User: The target is a DUF4242 domain-containing protein from Actinomycetota.

Target sequence: MPIFMVEREFADELDLDNETVRLIEEYNLEREIKWLTSFLSADKKKTYCLYEADNVEVLRRHAADLGLPADTIIQVDEFVR

Starting antibody Fv: VH: QVQLQESGPGLVKPSETLSLTCTVSGFSKSIGAAHWVRQAPGKGLEWLGVIGSDGGKEYNTPFTSRLTISVDTSKNQFSLKLSSVTAADTAVYYCARLLLLYLDHWGQGTLVTVSS VL: EIVLTQSPDFQSVTPKEKVTITCRASQSISSYLHWYQQKPDQSPKLLIKHASSLESGIPSRFSGSGSGTDFTLTINSLEAEDAATYYCQQSRYYPWTFGQGTKLEIK

Co-folded model of the target and the binder:
């Protein structure tokens, strides 16, 4: 499956506990979206998340279903460390 | 801080269309999705539907023929239209922000009365 | 459609007592179940998300538990300000649904 980077800017700092993370992973996998990893900006208001999914449309619908912004979606591949 | 505010006419005549706007403030970017929920006087909460900032939507089954939810992302505004209203549509109408499958911010609500 | 049934519908409670409210789903909703508090003439306020995660700013006397079909909201030492109506809500399947509500009053 293609890999996408999704950039999101939030109104408030995110506060995620371990149970919320597990449930969102379960929700994603049921929809054939694999959450690979996420990076949080220093001010804690932006995330840079990597996903495996069939296409951009799947990720936009997923973002809407979860109420997450999807400001920028870019297809990417692993390059170098 | 994100704030949601419902607005629209408080009185609507039977058979007409109820129109409401939810304005999001305190954040310059669009929120990802908003839900509409209503509560008839003295009754429980009733989910009406959801729209994402990309226009994706779902409606509660009894409302699929009468309800239209829309979004204007340039204004950070969500709209609700409910056609052919009756007294049974008298309720407080809320908009609420969706975050990770829960509704974390609710507007203060606006009462709409359907009466001649 | 997922039906959420709360119990009890109404309870009169003495301050400082423990209160337990249950929510039963008509089929499994995993842990996609949330609890809201609503005081008279106010909008609902999120208390517990994803069955057991306390929302920021909510007093620690509130807790939630459960998964699948059976869920519980607990208030460990009731305070006068906790008099309100409490709703559970599921987000696993459209249409989203709420329980019928549980009204708590202070004796």
């Amino acid at each position: 499956m293609p890999i996408f980077m999704v950039e999101r800017e939030f109104a408030d700092e995110l506060d995620l506990d371990n149970e919320t993370v597990r449930l969102i992973e379960e929700y994603n996998l049921e929809r054939e979206i694999k959450w690979l990893t996420s990076f949080l900006s220093a001010d804690k208001k932006k995330t840079y998340c990597l996903y495996e999914a069939d296409n951009v449309e799947v990720l936009r619908r997923h973002a809407a279903d979860l109420g997450l912004p999807a400001d920028t979606i870019i297809q990417v591949d692993e390059f170098v460390r | 801080q994100v704030q949601l505010q419902e607005s629209g006419p408080g009185l609507v005549k039977p058979s007409e269309t109820l129109s409401l706007t939810c304005t999001v403030s305190g954040f310059s970017k669009s929120i990802g999705a908003a839900h509409w929920v209503r509560q008839a006087p003295g009754k429980g909460l009733e989910w009406l539907g959801v729209i994402g900032s990309d226009g994706g939507k779902e409606y509660n089954t009894p409302f699929t023929s009468r309800l239209t939810i829309s979004v204007d992302t340039s204004k950070n505004q969500f709209s609700l239209k409910l056609s052919s209203v009756t007294a049974a549509d008298t309720a407080v109408y809320y908009c609420a922000r969706l975050l990770l499958l829960y509704l974390d911010h609710w507007g203060q609500g606006t009462l709409v009365t359907v009466s001649s | 459609e997922i039906v959420l049934t709360q119990s009890p519908d109404f309870q009169s409670v003495t301050p400082k007592e423990k209160v337990t409210i249950t929510c039963r789903a008509s089929q499994s909703i995993s842990s996609y179940l949330h609890w809201y508090q609503q005081k008279p003439d106010q909008s609902p306020k999120l208390l517990i998300k994803h069955a057991s995660s306390l929302e920021s700013g909510i007093p620690s006397r509130f807790s939630g538990s459960g998964s699948g079909t059976d869920f519980t909201l607990t208030i460990n030492s009731l305070e006068a300000e906790d008099a309100a109506t409490y709703y559970c809500q599921q987000s696993r399947y459209y249409p989203w649904t709420f329980g019928q509500g549980t009204k708590l009053e202070i004796k």

Model: All structures and effects on binding here are computed, and none is measured in an assay.

User: Numbering each chain sequentially, with H: for heavy, L: for light and no prefix for the target, what would you expect from H:Gly32Trp, L:Ser30Asn and L:Arg92Asn?

Model: Expect weaker binding, likely. H:Trp32 reaches Phe10, Leu68 and Pro69, but H:Phe27 loses its own contact with Phe10. L:Asn30 preserves a hydrogen bond to Glu26, while L:Asn92 trades a salt bridge with Glu30 for hydrogen bonding to Arg31. Either crowding or the lost charge pair could be responsible.

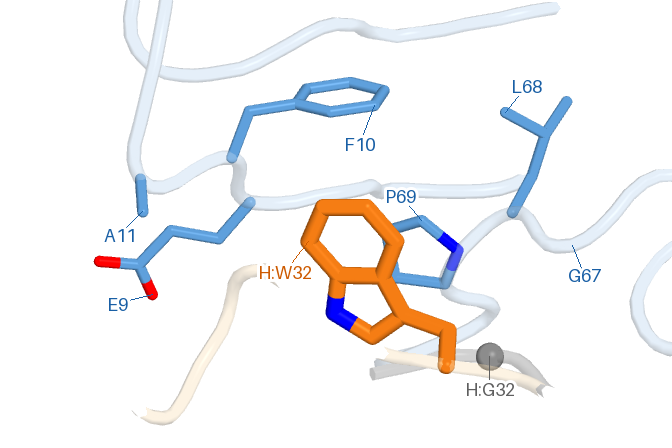
H:Gly32Trp near Phe10, Leu68 and Pro69, with the old side chain gray, the new one orange and target residues blue. Here and below, any dashes link polar atoms that lie close in one sampled model; the text counts only contacts that most of the models share.

User: Is the H:Leu99Gly candidate a weaker or stronger partner for the target?

Model: Much weaker, the prediction suggests. This CDR-H3 leucine only grazes Leu66, Gly67 and Leu68, yet without it the neighbouring H:Leu100 shifts from Ile24 to Thr20. Glycine may loosen the loop that positions that neighbour.

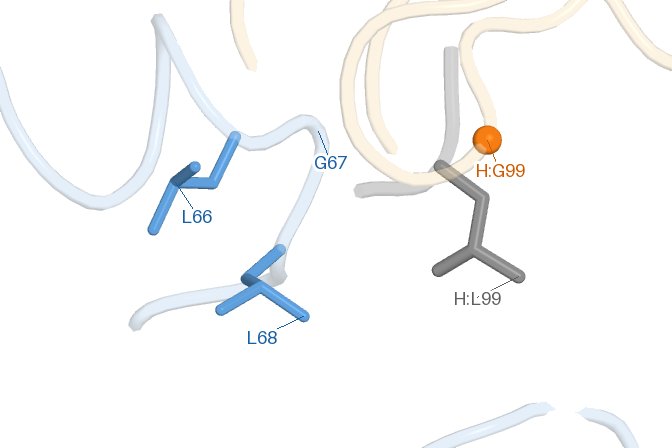
H:Leu99Gly beside Leu66, Gly67 and Leu68.

User: What verdict would you give H:Leu101Phe, L:His50Phe and L:Ser56Gly?

Model: Unfavourable; predicted binding goes down. H:Phe101 lies against Tyr27 and Leu66 as the leucine does, and L:56 has no lasting target contact either way. L:Phe50 still meets Thr20 and Leu23 but cannot make histidine's hydrogen bond to Thr20. L:Tyr32 also loses its bond to the Tyr27 backbone, so the cost may be polar.

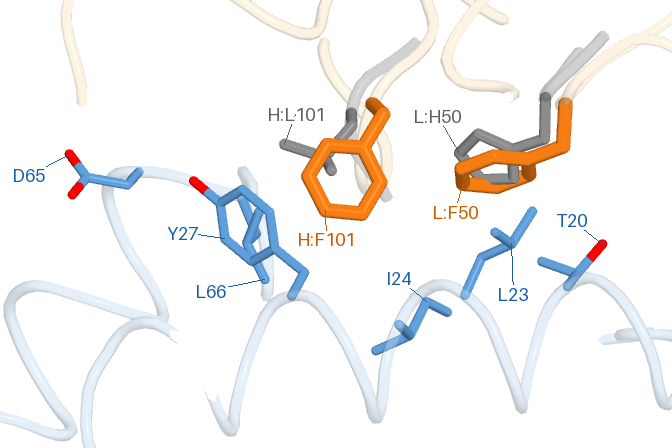
H:Leu101Phe and L:His50Phe with Thr20, Leu23, Tyr27 and Leu66.

User: In which direction do H:Gly32Ala, H:Gly52Ala and H:Leu98Asp push binding?

Model: Nowhere; modelled binding stays about level, and the starting sequence remains the working design. H:Ala32 settles against Gly67 and Leu68, H:Ala52 against Ala64, and H:Leu99 gains Phe10. However, H:Asp98 gives up leucine's packing with Leu66 and Gly67. Gains and losses may cancel.

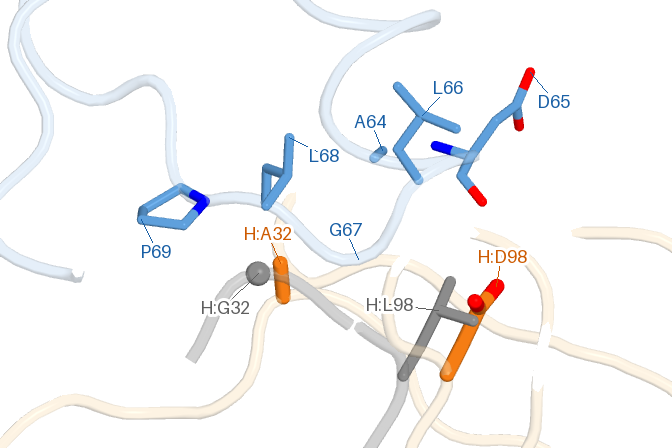
H:Leu98Asp and H:Gly32Ala along the target stretch from Ala64 to Pro69.

User: Do H:Asp54Arg, H:Leu99Phe and H:Leu100Asp make this a better binder?

Model: No, a far worse one by prediction, with no reliable placement on the target from which to read contacts. H:Asp54 and H:Leu99 start with only marginal contact, whereas H:Leu100 rests against Ile24 and Leu68. Putting a charge in that nonpolar spot is a plausible culprit, though it is not isolated.

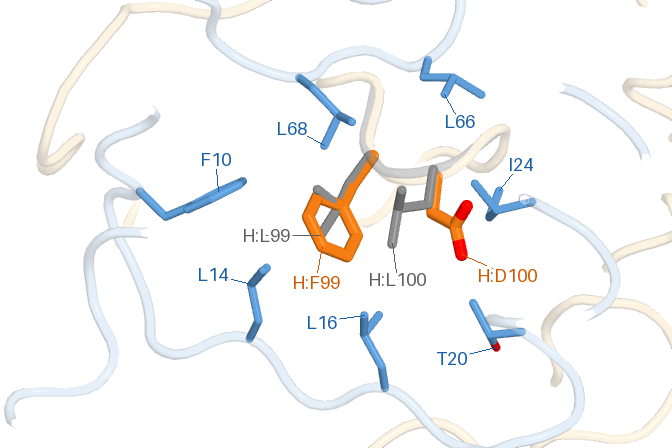
H:Leu100Asp and H:Leu99Phe laid onto the earlier design's pose, near Phe10, Ile24 and Leu68.

User: What would you expect from H:Glu58Ile, H:Leu98Asp and H:Leu101Phe?

Model: Expect much weaker binding. H:Glu58 only skims Arg61 in the working design, but both replaced leucines press against Leu66. The new complex is too uncertain for contacts to explain the drop, and H:Leu98Asp also appears in a neutral candidate, so it cannot simply take the blame.

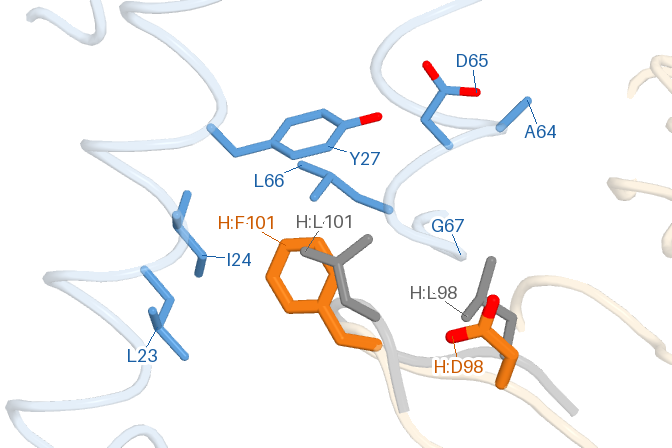
H:Leu101Phe and H:Leu98Asp with Tyr27, Leu66 and Gly67.

User: Is the candidate with H:Lys29Arg, H:Leu99Tyr and H:Leu100Phe a weaker or stronger partner?

Model: Stronger, it appears from the prediction, and it becomes the working design. H:Phe100 keeps leucine's contacts with Ile24 and Leu68 and its backbone bond to Leu66, while also reaching Phe10, Leu14, Leu16 and Thr20. The ring seems to fill a largely hydrophobic pocket more completely.

H:Tyr99 now leans on Phe10, and H:Leu101 gains a backbone bond to Leu66. In CDR-H1, H:Arg29 retains the salt bridge to Glu9 and adds Asp71. Any of these changes may contribute.

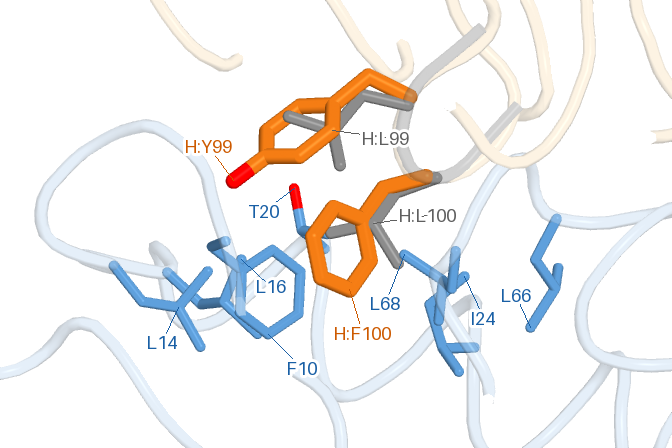
H:Leu100Phe and H:Leu99Tyr among Phe10, Leu14, Leu16, Ile24 and Leu68.

User: What is your verdict on H:Asp54Lys, H:Leu101Tyr and L:Ser52His?

Model: Strongly unfavourable; computed binding falls sharply. Reversing the charge at H:54 breaks the working design's salt bridge to Arg61. H:Tyr101 adds contact with Leu23 but loses the backbone bond to Leu66. These losses apparently outweigh gains such as L:His52 meeting Glu19 and H:Glu58 pairing with Arg61.

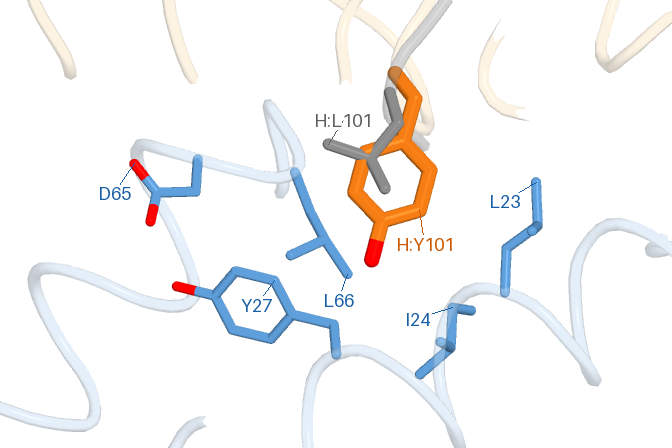
H:Leu101Tyr beside Leu23, Ile24, Tyr27 and Leu66.

User: Which way do H:Arg29Lys, H:Leu98Thr and H:Phe100Asp push binding?

Model: Steeply downward in the prediction, and no dependable bound arrangement emerges. The changes remove the arginine that reaches Asp71, the leucine against Leu66 and the ring in the pocket. Both candidates with H:Asp100 fare this way, suggesting that the pocket rejects a carboxylate, although each carries other changes.

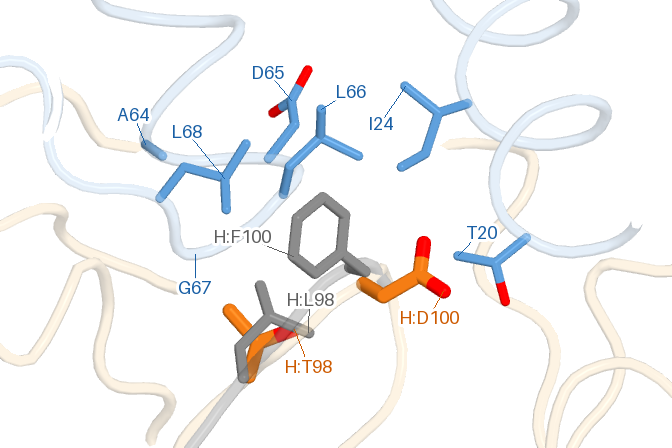
H:Phe100Asp and H:Leu98Thr with Thr20, Ile24, Leu66 and Leu68.

User: Do H:Asp54Glu, H:Tyr99Met and L:Arg92Gln improve the binder?

Model: No, it is predicted to be far worse. H:Glu54 pairs with Arg60 in place of Arg61, and L:Gln92 reduces the Glu30 salt bridge to a hydrogen bond. H:Met99 still touches Phe10, but H:Phe100 loses that contact and H:Leu101 its backbone bond to Leu66. New salt bridges form elsewhere, yet perhaps cannot offset a less well seated CDR-H3.

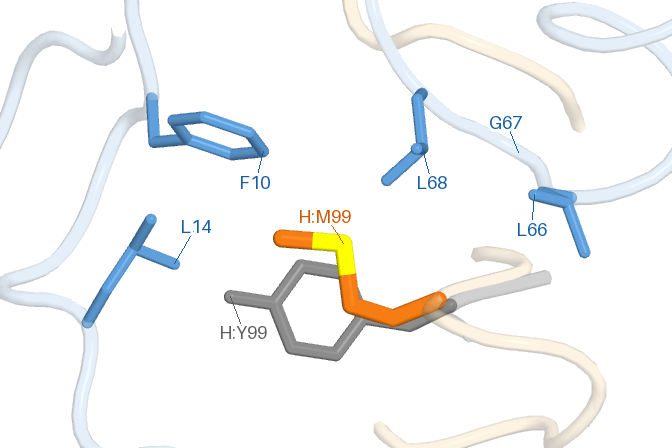
H:Tyr99Met near Phe10, Leu14 and Leu68.

User: What would you expect if L:Ser30Glu were applied alone?

Model: Expect much weaker binding. This CDR-L1 serine hydrogen-bonds to Glu26, whereas glutamate finds no stable partner, probably because the like charges repel. The heavy chain is affected too: H:Phe27 loses Phe10, H:Arg29 loses Asp71 and H:Leu101 loses Tyr27.

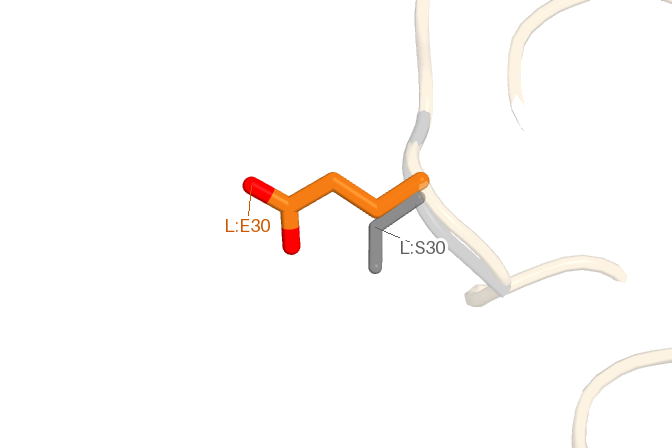
L:Ser30Glu with the old binder laid onto the new pose and no target residue close enough to draw.

User: Do H:Gly52Asp, L:Ser31His and L:Arg92Lys give a weaker or stronger partner?

Model: Far weaker, as modelled. H:Asp52 makes closer contact with Ala64 and L:His31 stays against Leu23, but L:Lys92 fails to hold the Glu30 salt bridge despite its positive charge. Arginine's reach may matter there. H:Phe100 also slips from Thr20, H:Leu101 from Ile24 and H:Phe27 from Phe10.

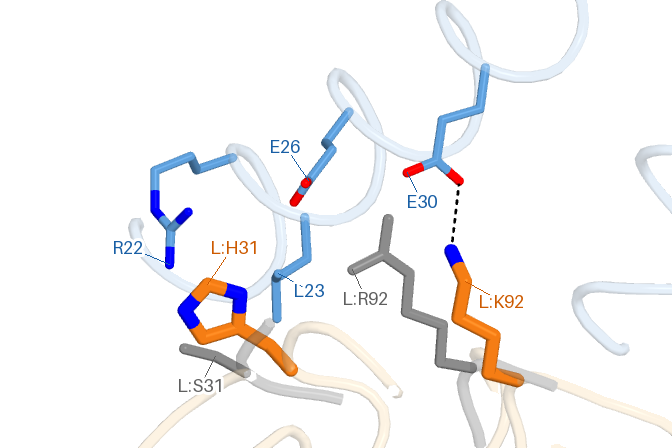
L:Ser31His and L:Arg92Lys with Arg22, Leu23, Glu26 and Glu30.

User: How would you judge H:Gly32Gln, H:Phe100Arg and L:Arg92Pro?

Model: Very unfavourable; predicted binding drops a long way. H:Arg100 bonds through its backbone to Leu66 and Gly67, but of the ring's packing partners it keeps only Leu16. L:Pro92 exchanges the Glu30 salt bridge for contact with Tyr27. H:Gln32 gains packing from Gly67 to Pro69, seemingly too little to compensate.

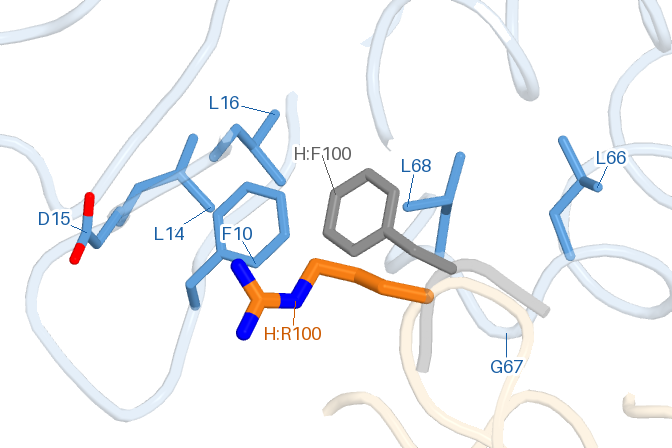
H:Phe100Arg near Phe10, Leu16, Leu66 and Gly67.

User: In which direction does H:Gly32Ala alone push binding?

Model: Upward, by prediction, and the change joins the working design. Where glycine only brushes the target, alanine rests against Gly67 and Leu68, although H:Leu101 loses Ile24. A methyl group probably fills a small gap. The tryptophan and glutamine candidates also pack here, but both lose the contact between H:Phe27 and Phe10.

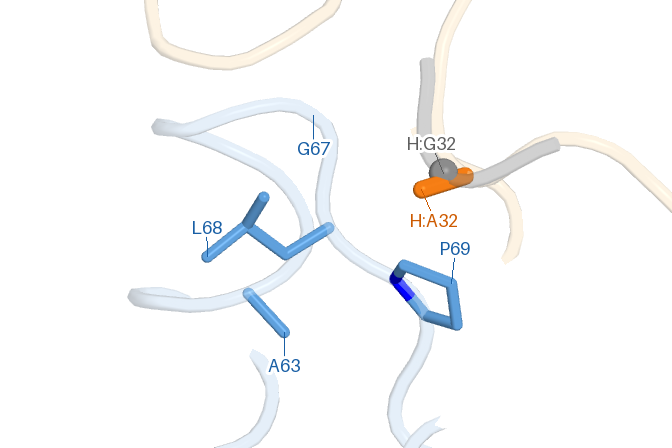
H:Gly32Ala beside Gly67, Leu68 and Pro69.

User: Do H:Gly52Ser, H:Gly56Ile and H:Leu101Gly make a better binder?

Model: Yes, they are predicted to, and all are carried forward. In CDR-H2, glancing contacts become real packing, with H:Ser52 against Ala64 and H:Ile56 against Arg61 and Ala64. H:Glu58 takes over the Arg61 salt bridge from H:Asp54. H:Gly101 gives up packing with Tyr27 and Leu66 but keeps its backbone bond to Leu66.

L:Ser31 gains a hydrogen bond to Arg22 as L:Tyr32 loses its bond to Glu26. Better coverage of the helix around Ala64 may drive the gain, so the glycine could be helpful or merely tolerated.

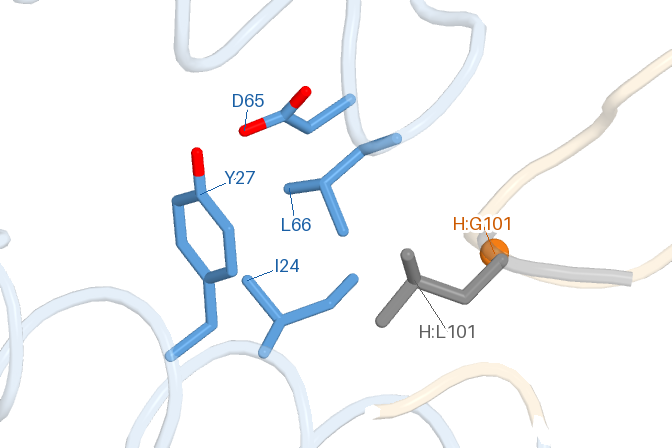
H:Leu101Gly with Ile24, Tyr27, Asp65 and Leu66.

User: What would you expect from H:Asp54Gln, H:Ile56Trp and H:Gly101Glu?

Model: Expect far weaker binding. The changes remove the charge that now pairs H:Asp54 with Arg60, add bulk beside Arg61 and Ala64, and put an acid near Leu66. Each could hurt, but the candidate's position on the target is too uncertain to say which does.

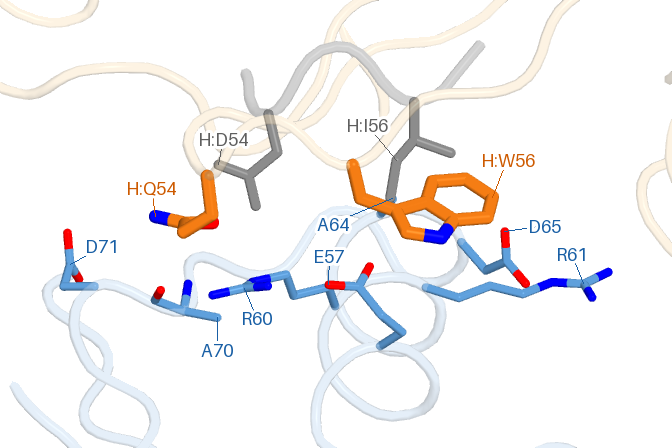
H:Ile56Trp and H:Asp54Gln with Arg60, Arg61 and Ala64.

User: Which design comes out best overall?

Model: The one carrying H:Lys29Arg, H:Gly32Ala, H:Gly52Ser, H:Gly56Ile, H:Leu99Tyr, H:Leu100Phe and H:Leu101Gly, with the light chain unchanged. It is predicted to bind far better than the start, and its interface is modelled with confidence.

Final sequence: VH: QVQLQESGPGLVKPSETLSLTCTVSGFSRSIAAAHWVRQAPGKGLEWLGVISSDGIKEYNTPFTSRLTISVDTSKNQFSLKLSSVTAADTAVYYCARLYFGYLDHWGQGTLVTVSS VL: EIVLTQSPDFQSVTPKEKVTITCRASQSISSYLHWYQQKPDQSPKLLIKHASSLESGIPSRFSGSGSGTDFTLTINSLEAEDAATYYCQQSRYYPWTFGQGTKLEIK

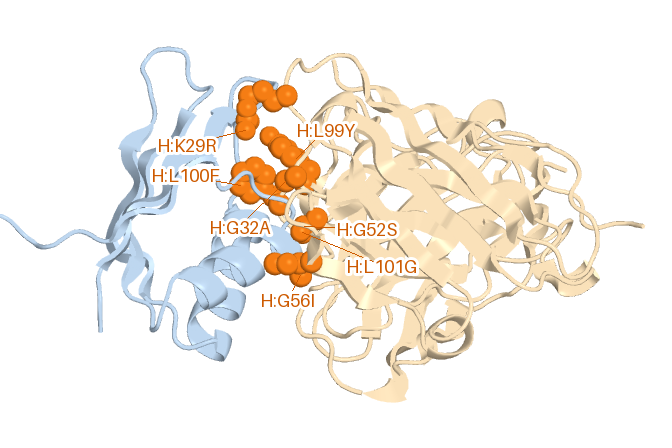
The whole final complex, with the target pale blue, the binder pale orange and side chains that differ from the start as orange spheres.

User: What does this target want from a binder?

Model: The predictions favour a hydrophobic CDR-H3 at the centre: H:Phe100 in the pocket lined by Phe10, Leu14, Leu16, Ile24 and Leu68, H:Tyr99 against Phe10, and H:Leu98 against Leu66. The backbones of H:100 and H:101 bond to Leu66, and H:101 can do so without a side chain.

Around that core, they favour a small alanine at H:32 and, as part of a combined change, serine at H:52 and isoleucine at H:56 against Ala64. Charges complement the target, with H:Arg29 near Glu9 and Asp71, H:Asp54 and H:Glu58 facing Arg60 and Arg61, and L:Arg92 facing Glu30. L:Ser30, L:Tyr32 and L:His50 supply hydrogen bonds along the helix from Thr20 to Tyr27.

The clearest things to avoid are glycine at H:99 and glutamate at L:30, each predicted to be very costly alone. Charge at H:100, large residues at H:32, aromatics at H:101 and replacements of H:Asp54 or L:Arg92 also look unfavourable, though that evidence comes only from combined changes.